# Mutational analysis of a nanobody against a bacterial polymerase beta nucleotidyltransferase domain-containing protein

The target was a bacterial polymerase beta nucleotidyltransferase domain-containing protein.

Target sequence: MSASSREILAELKALLAHRFGEEVQQVMLFGSQSQGTATEDFDYDILVVLQHEYDWRKEKQIINACYHLDLKYDILTDVKVISLNELHSPKGQQPYIVNALQKGMSV

Starting nanobody, numbered sequentially along the chain: QVQLQESGGGLVQAGGSLRLSCAASGSTPSINSGGWYRQAPGKQRELVAVIAMDLTNVADSVKGRFTISRDNAKNTVYLQMDSLRPEDTAVYYCNALVFNADGGGYWGQGTQVTVSS

Here is the predicted structure of the unmutated complex.
């Protein structure tokens, strides 16, 4: 069963907001799925923006939560996590992050 | 070419307020994030506040006293500083990251804020 990329993104945002509350500020889809150029079996490139600094445990928890959608939709989410402060730092200038901010889709 | 101009600094008594402005001019840039940094004499530059995607964060040392905001129509980022203390004395720098940046974005020349007791 296929679903639109917008529906998948909305469900992911709802899941993460339920599990992590206000700490999750934004969930963005980018790459070919956001641009409508995807072919079969492509990854869903996901950027999760957090309010505060995080450690590896929090990052792992977020990635593991996204696995629910991988199983439900038979997809592969490739999840990146970044804080607001990191968006305004050299880490936020990495091409992957810049692409998400420029061409990404959010709900 | 993006140019950033800070304004609104000056001398103020403890407990007072200032509003710093950082206006972007030149080519119409697509600014994705803005930030305010400060550097006190003999100290390292530190991040004070950031705004990206209309989401904001401020440093713990100024939480509840400083507020960052943005007016996209004017390409301007603001820092409202309330309940100022002598330890807030510093040169305040605006930094903006734009898409197509050469890394690190653009910096203003800085504006002095001096808080007297």

All structures and binding effects were predicted computationally, and none was measured experimentally.

## Round 1: N32A/G105H

N32A/G105H was predicted to bind far worse than the starting nanobody, which remained the parent sequence. Asn32 in CDR1 had only grazed target Leu101, and Gly105 in CDR3 had made no stable contact. The variant could not be placed reliably on the target, and these sparse contacts did not explain why.

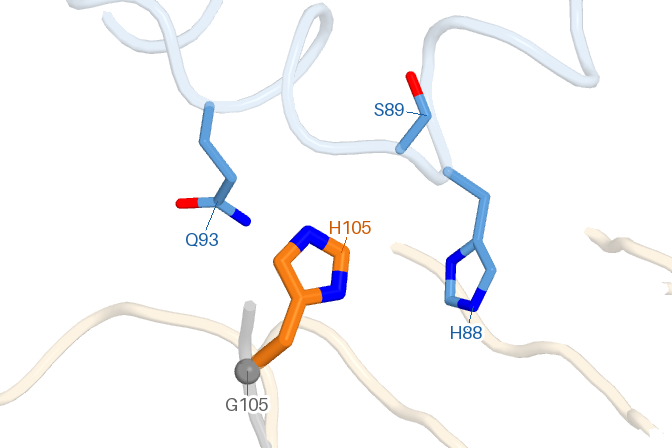
G105H is overlaid on the earlier pose near target His88, Ser89 and Gln93, with the old side chain gray, the new one orange and target residues blue. Throughout, dashed lines are the polar contacts of just the one model drawn; the text goes by what most predictions agree on, which may be fewer bonds.

## Round 2: A52V/G103Y

Predicted binding was stronger with A52V/G103Y, which became the parent sequence. In CDR2, Val52 packed against target Leu87 as alanine had, perhaps offering it more hydrophobic surface. In CDR3, Tyr103 brushed target Gln93, where glycine had made no lasting contact. Binder Met53 lost its packing with target Gln26 and Met28. Neither mutation could be credited alone.

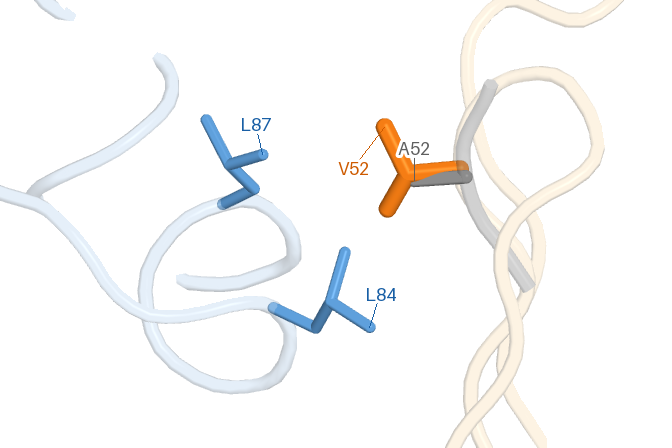
A52V is shown beside target Leu84 and Leu87.

## Round 3: V50F/F99Y

V50F/F99Y was predicted to weaken binding and was dropped. Phe50 in CDR2 kept valine's contacts with target Leu84 and His88 and added Asn85, while Tyr99 in CDR3 exchanged target Gln102 for Pro95 and Val98. However, binder Gly35 and Tyr37 lost contact with target His88, suggesting that the larger ring at position 50 crowded the site.

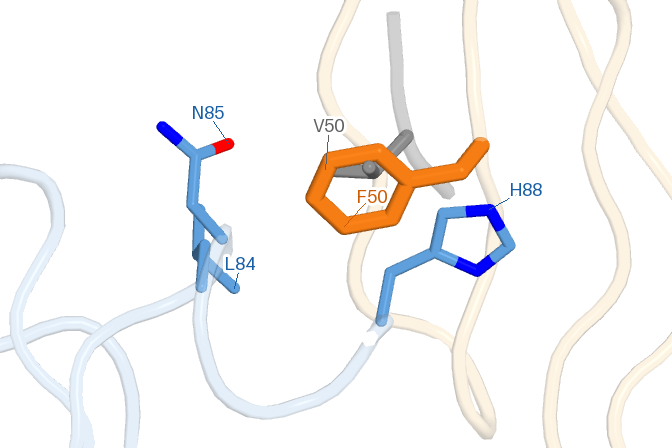
V50F is shown with target Leu84, Asn85 and His88.

## Round 4: L55V/T56A/N57L

The CDR2 mutations L55V/T56A/N57L were predicted to be harmful and were not kept. The pose shifted, and Val55 met target Leu101 instead of Gln25 and Leu84. Ala56 lost the backbone hydrogen bond to target Gln51. Leu57 still packed against target Leu84, but its nonpolar side chain could not replace asparagine's hydrogen bonds to Gln51 and Asn85. Binder Asp60 also approached the like-charged target Glu22.

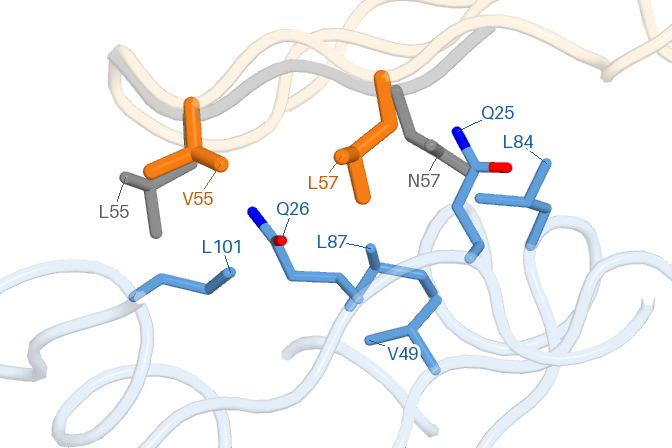
N57L and L55V are shown near target Gln25, Leu84 and Leu101, with the old binder overlaid on the new pose.

## Round 5: N32G/N57L/F99R

With N32G/N57L/F99R, predicted binding was much weaker, and the parent sequence stood. No reliable pose emerged. Leucine again removed the polar group through which binder Asn57 had bonded to target Gln51 and Asn85, and arginine put a charge where Phe99 had rested against target Gln102. Either could have contributed, as could a more flexible CDR1 with Gly32.

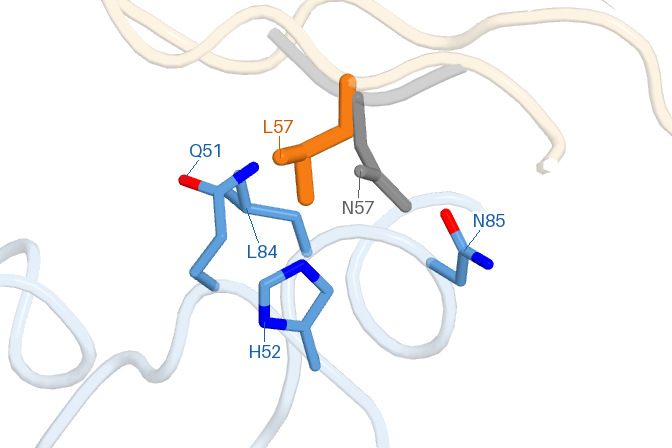
N57L is overlaid on the earlier pose beside target Gln51, His52, Leu84 and Asn85.

## Round 6: S33I/L55N

S33I/L55N was predicted to bind worse and was discarded. In a shifted pose, Ile33 in CDR1 packed against target Leu87 and Leu101, giving up serine's hydrogen bond to His88. Asn55 left target Leu84 and hydrogen-bonded to Lys13 and the Gln25 backbone. Binder Gly35 and Tyr37 also disengaged from target His88, and the new contacts apparently did not compensate.

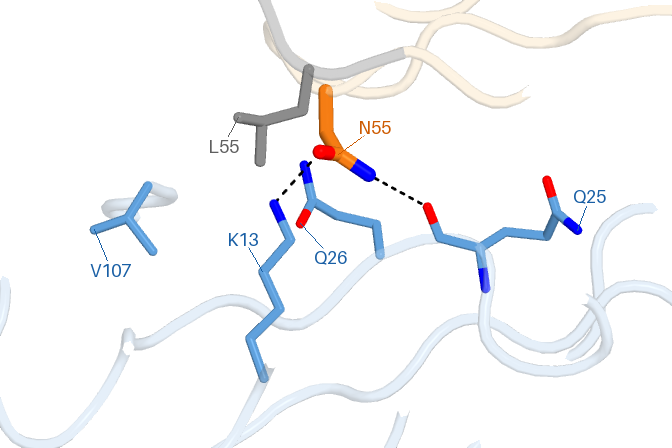
L55N is shown near target Lys13, Gln25 and Gln26, with the old binder overlaid on the new pose.

## Round 7: G34P/N95K/L97N

G34P/N95K/L97N was predicted to be very harmful and was rejected. No dependable complex was obtained. All three original residues had touched target His88: Gly34 lightly, Asn95 in CDR3 through hydrogen bonds, and Leu97 through packing that extended to Gln93. A rigid proline, a long charged lysine and a polar asparagine plausibly disrupted this shared site.

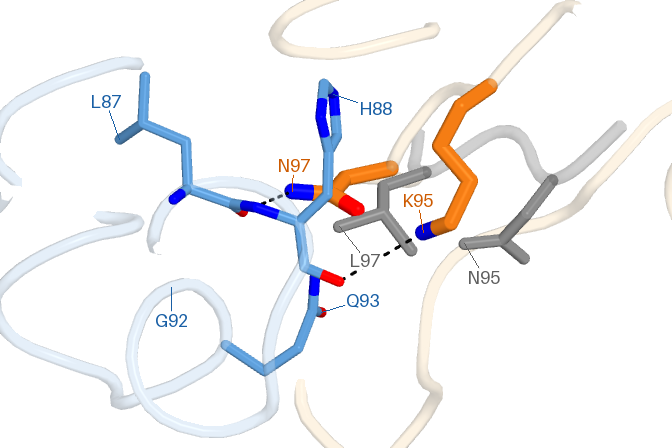
L97N and N95K are shown near target Leu87, His88 and Gln93.

## Round 8: N32V/G35Y

Predicted binding was far weaker for N32V/G35Y, leaving the parent sequence unchanged. The variant had no well-defined pose. Binder Asn32 had been peripheral, whereas the Gly35 backbone had hydrogen-bonded to target His88, so there may have been little room for a tyrosine ring there.

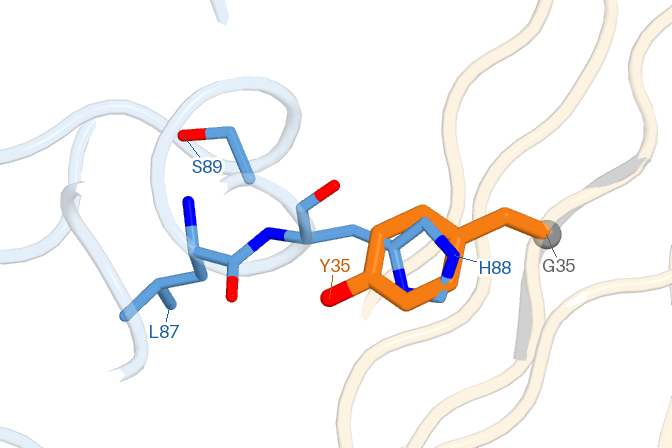
G35Y is overlaid on the earlier pose near target Leu87, His88 and Ser89.

## Round 9: G34Q/V52M/N57S

G34Q/V52M/N57S was predicted to weaken binding and was set aside. Gln34, like glycine, only grazed target His88, while the longer Met52 reached beyond target Leu87 to Val98 and Leu101. Ser57 retained the hydrogen bond to target Gln51 but not to Asn85. The pose shifted and binder Gly35 and Thr56 lost their backbone hydrogen bonds, which may have outweighed the added packing.

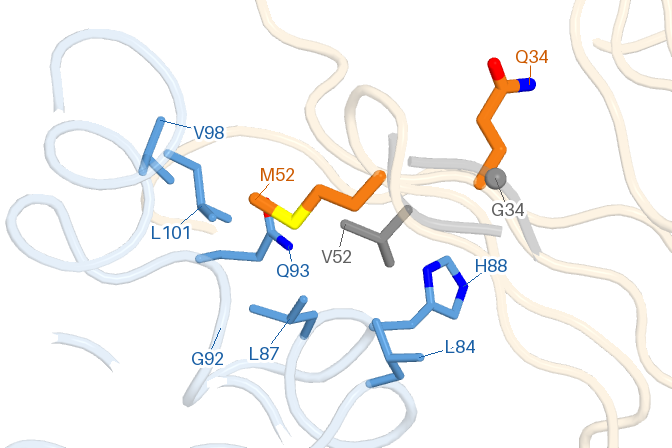
V52M and G34Q are shown with target residues including Leu87, His88, Val98 and Leu101.

## Round 10: S33I/V50I/G104F

The S33I/V50I/G104F variant was predicted to bind much worse and was not retained. Its placement was uncertain. Ile33 lacked the hydroxyl for bonding to target His88, and Ile50 enlarged a residue already packed against target Leu84 and His88, so both may have disturbed that site. Gly104 in CDR3 had made no persistent contact.

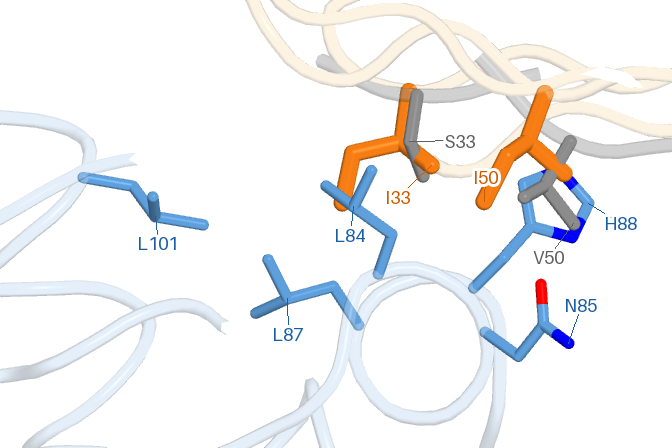
V50I and S33I are shown near target Leu84, Asn85, Leu87, His88 and Leu101.

## Round 11: N32A/G34I/D102G

N32A/G34I/D102G was predicted to strengthen binding greatly and became the parent sequence. The mutated residues themselves touched little: Ala32 lost the faint contact with target Leu101, Ile34 only grazed target His88, as glycine had, and Gly102 in CDR3 newly brushed target Gln93. Elsewhere, binder Leu97 lost target Gln93, while Tyr103 settled against target Ser89 and Pro90.

The benefit may therefore have been indirect, with a flexible glycine letting the neighboring aromatic ring reach the proline, although no mutation was isolated. Ala32 had also appeared in round 1, so it was not invariably unfavorable.

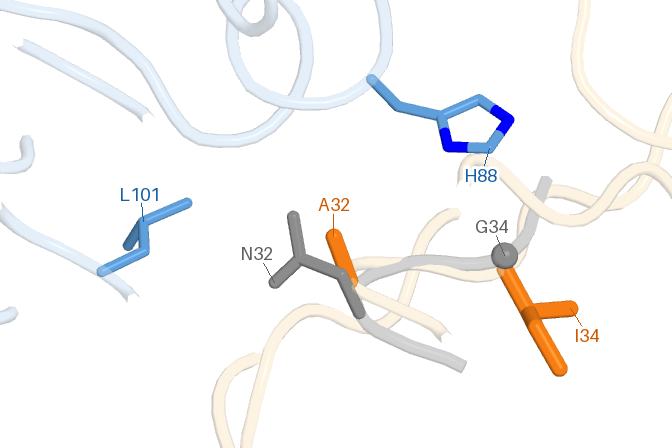
G34I and N32A are shown with target His88 and Leu101.

## Round 12: T56A/N57L/N100Q

Predicted binding was weaker with T56A/N57L/N100Q, and the mutations were dropped. Ala56 and Leu57 again lost the hydrogen bonds to target Gln51 and Asn85, although Leu57 packed against target Val49 and Leu84. The pose shifted, separating binder Leu55 from target Gln25 and Leu84. Gln100 in CDR3 formed a backbone hydrogen bond to target Gln93, replacing faint contacts with Val98 and Gln102, but this apparently did not offset the CDR2 losses.

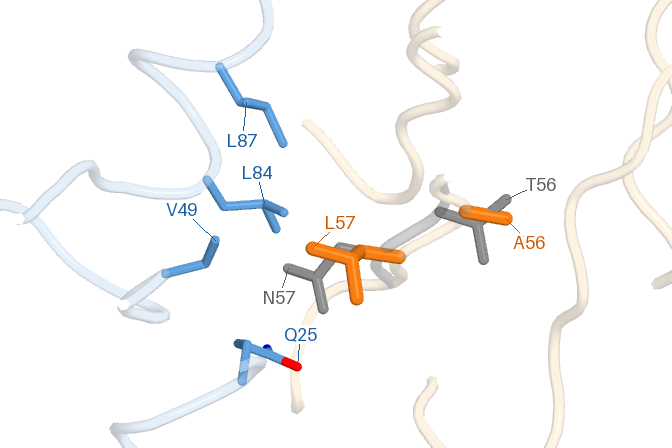
N57L and T56A are shown near target Gln25, Val49, Leu84 and Leu87, with the old binder overlaid on the new pose.

## Round 13: N95Y/N100W/G102T

The CDR3 mutations N95Y/N100W/G102T were predicted to be strongly harmful and were discarded. Tyr95 packed against target His88 without asparagine's hydrogen bond, and Trp100 turned faint contacts with target Val98 and Gln102 into packing. Thr102 no longer touched target Gln93, and binder Tyr103 left target Ser89 and Pro90, consistent with a role for Gly102 in positioning that ring.

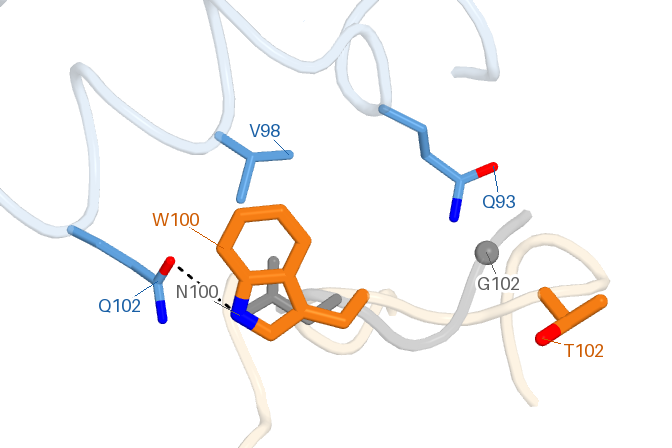
N100W and G102T are shown near target Gln93, Val98 and Gln102.

## Round 14: S33E/L97K/G102Q

S33E/L97K/G102Q was predicted to bind far worse, so the parent sequence was retained. No credible pose was found. Long, charged side chains replaced binder Ser33 and Leu97, which had both packed against target His88, and may have been hard to bury there. Gln102 also removed the glycine preceding binder Tyr103.

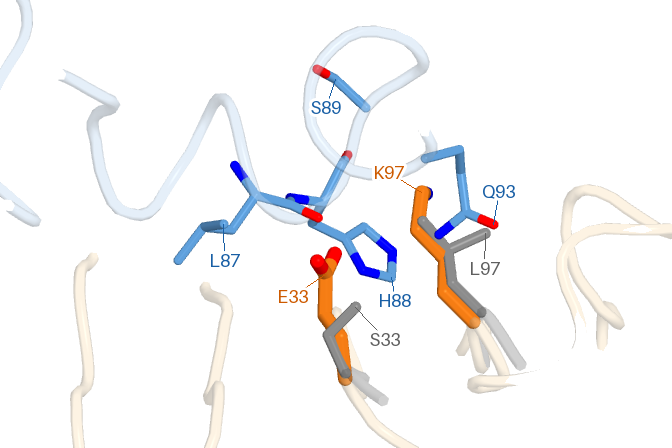
L97K and S33E are overlaid on the earlier pose near target Leu87, His88, Ser89 and Gln93.

## Round 15: S33A/V50I/L97V

S33A/V50I/L97V was predicted to weaken binding sharply and was rejected. The variant could not be positioned with confidence. Ala33 removed a hydrogen-bonding hydroxyl, Ile50 added bulk and Val97 shortened a packing side chain. All three positions had contacted target His88, suggesting that this site tolerated even modest changes poorly when they were combined.

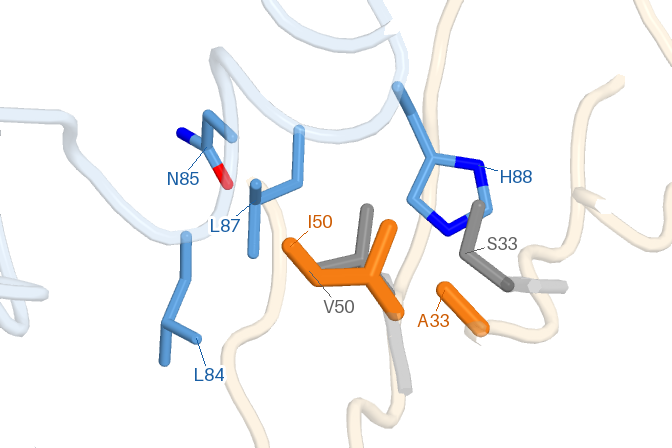
V50I and S33A are shown with target Leu84, Asn85, Leu87 and His88.

## Round 16: S33N/L55I/Y103F

For S33N/L55I/Y103F, predicted binding was much weaker, and the parent sequence was kept. No reliable pose was available to separate the effects. Asn33 may have been too large to reproduce serine's bond to target His88. Ile55 altered the branching of a side chain packed against target Gln25, Gln26 and Leu84, and Phe103 removed the hydroxyl from the ring that had lain against target Ser89 and Pro90.

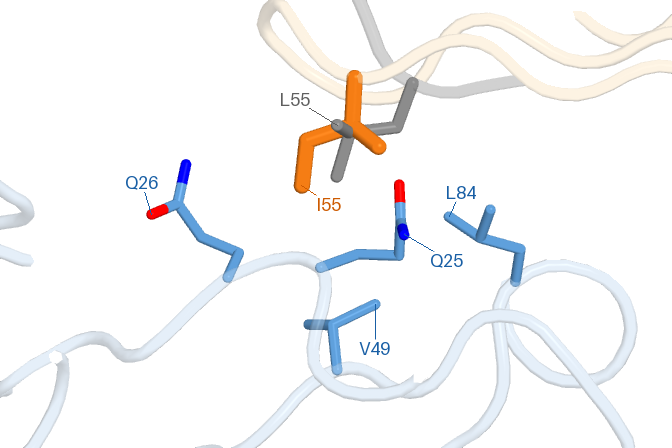
L55I is shown beside target Gln25, Gln26, Val49 and Leu84.

## The final design and the target's preferences

The best design came from round 11 and carried N32A/G34I/A52V/D102G/G103Y. It was predicted to bind far better than the starting nanobody, with a confidently modelled interface.

Final sequence: QVQLQESGGGLVQAGGSLRLSCAASGSTPSIASIGWYRQAPGKQRELVAVIVMDLTNVADSVKGRFTISRDNAKNTVYLQMDSLRPEDTAVYYCNALVFNAGYGGYWGQGTQVTVSS

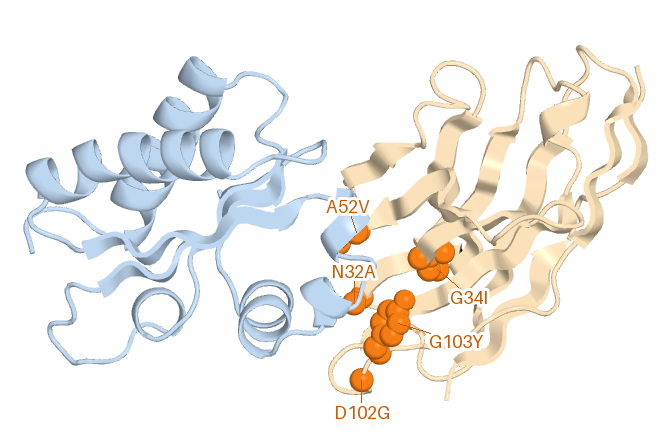
The final complex is shown with the target pale blue, the binder pale orange and the side chains that differ from the start as orange spheres.

Because mutations were always combined, preferences at individual positions remained inferences. Above all, the predictions favored a close, uncharged fit around target His88. Small polar binder residues, Ser33 and Asn95, supplied hydrogen bonds, while Val50, Leu97 and framework Tyr37 supplied packing.

In CDR2, the predictions favored aliphatic side chains against the target's helical leucines, with Val52 on Leu87 and Leu55 on Leu84. They also favored an amide at binder position 57 to bridge target Gln51 and Asn85, supported by the Thr56 backbone and framework Leu47. In CDR3, they favored aromatic packing, with Phe99 against target Val98, Leu101 and Gln102, and Tyr103, preceded by glycine, against target Ser89 and Pro90.

The predictions argued against replacing binder Ser33 or Asn57, enlarging Gly35 or Val50, placing charges around target His88, and trading established hydrogen bonds for extra hydrophobic contact.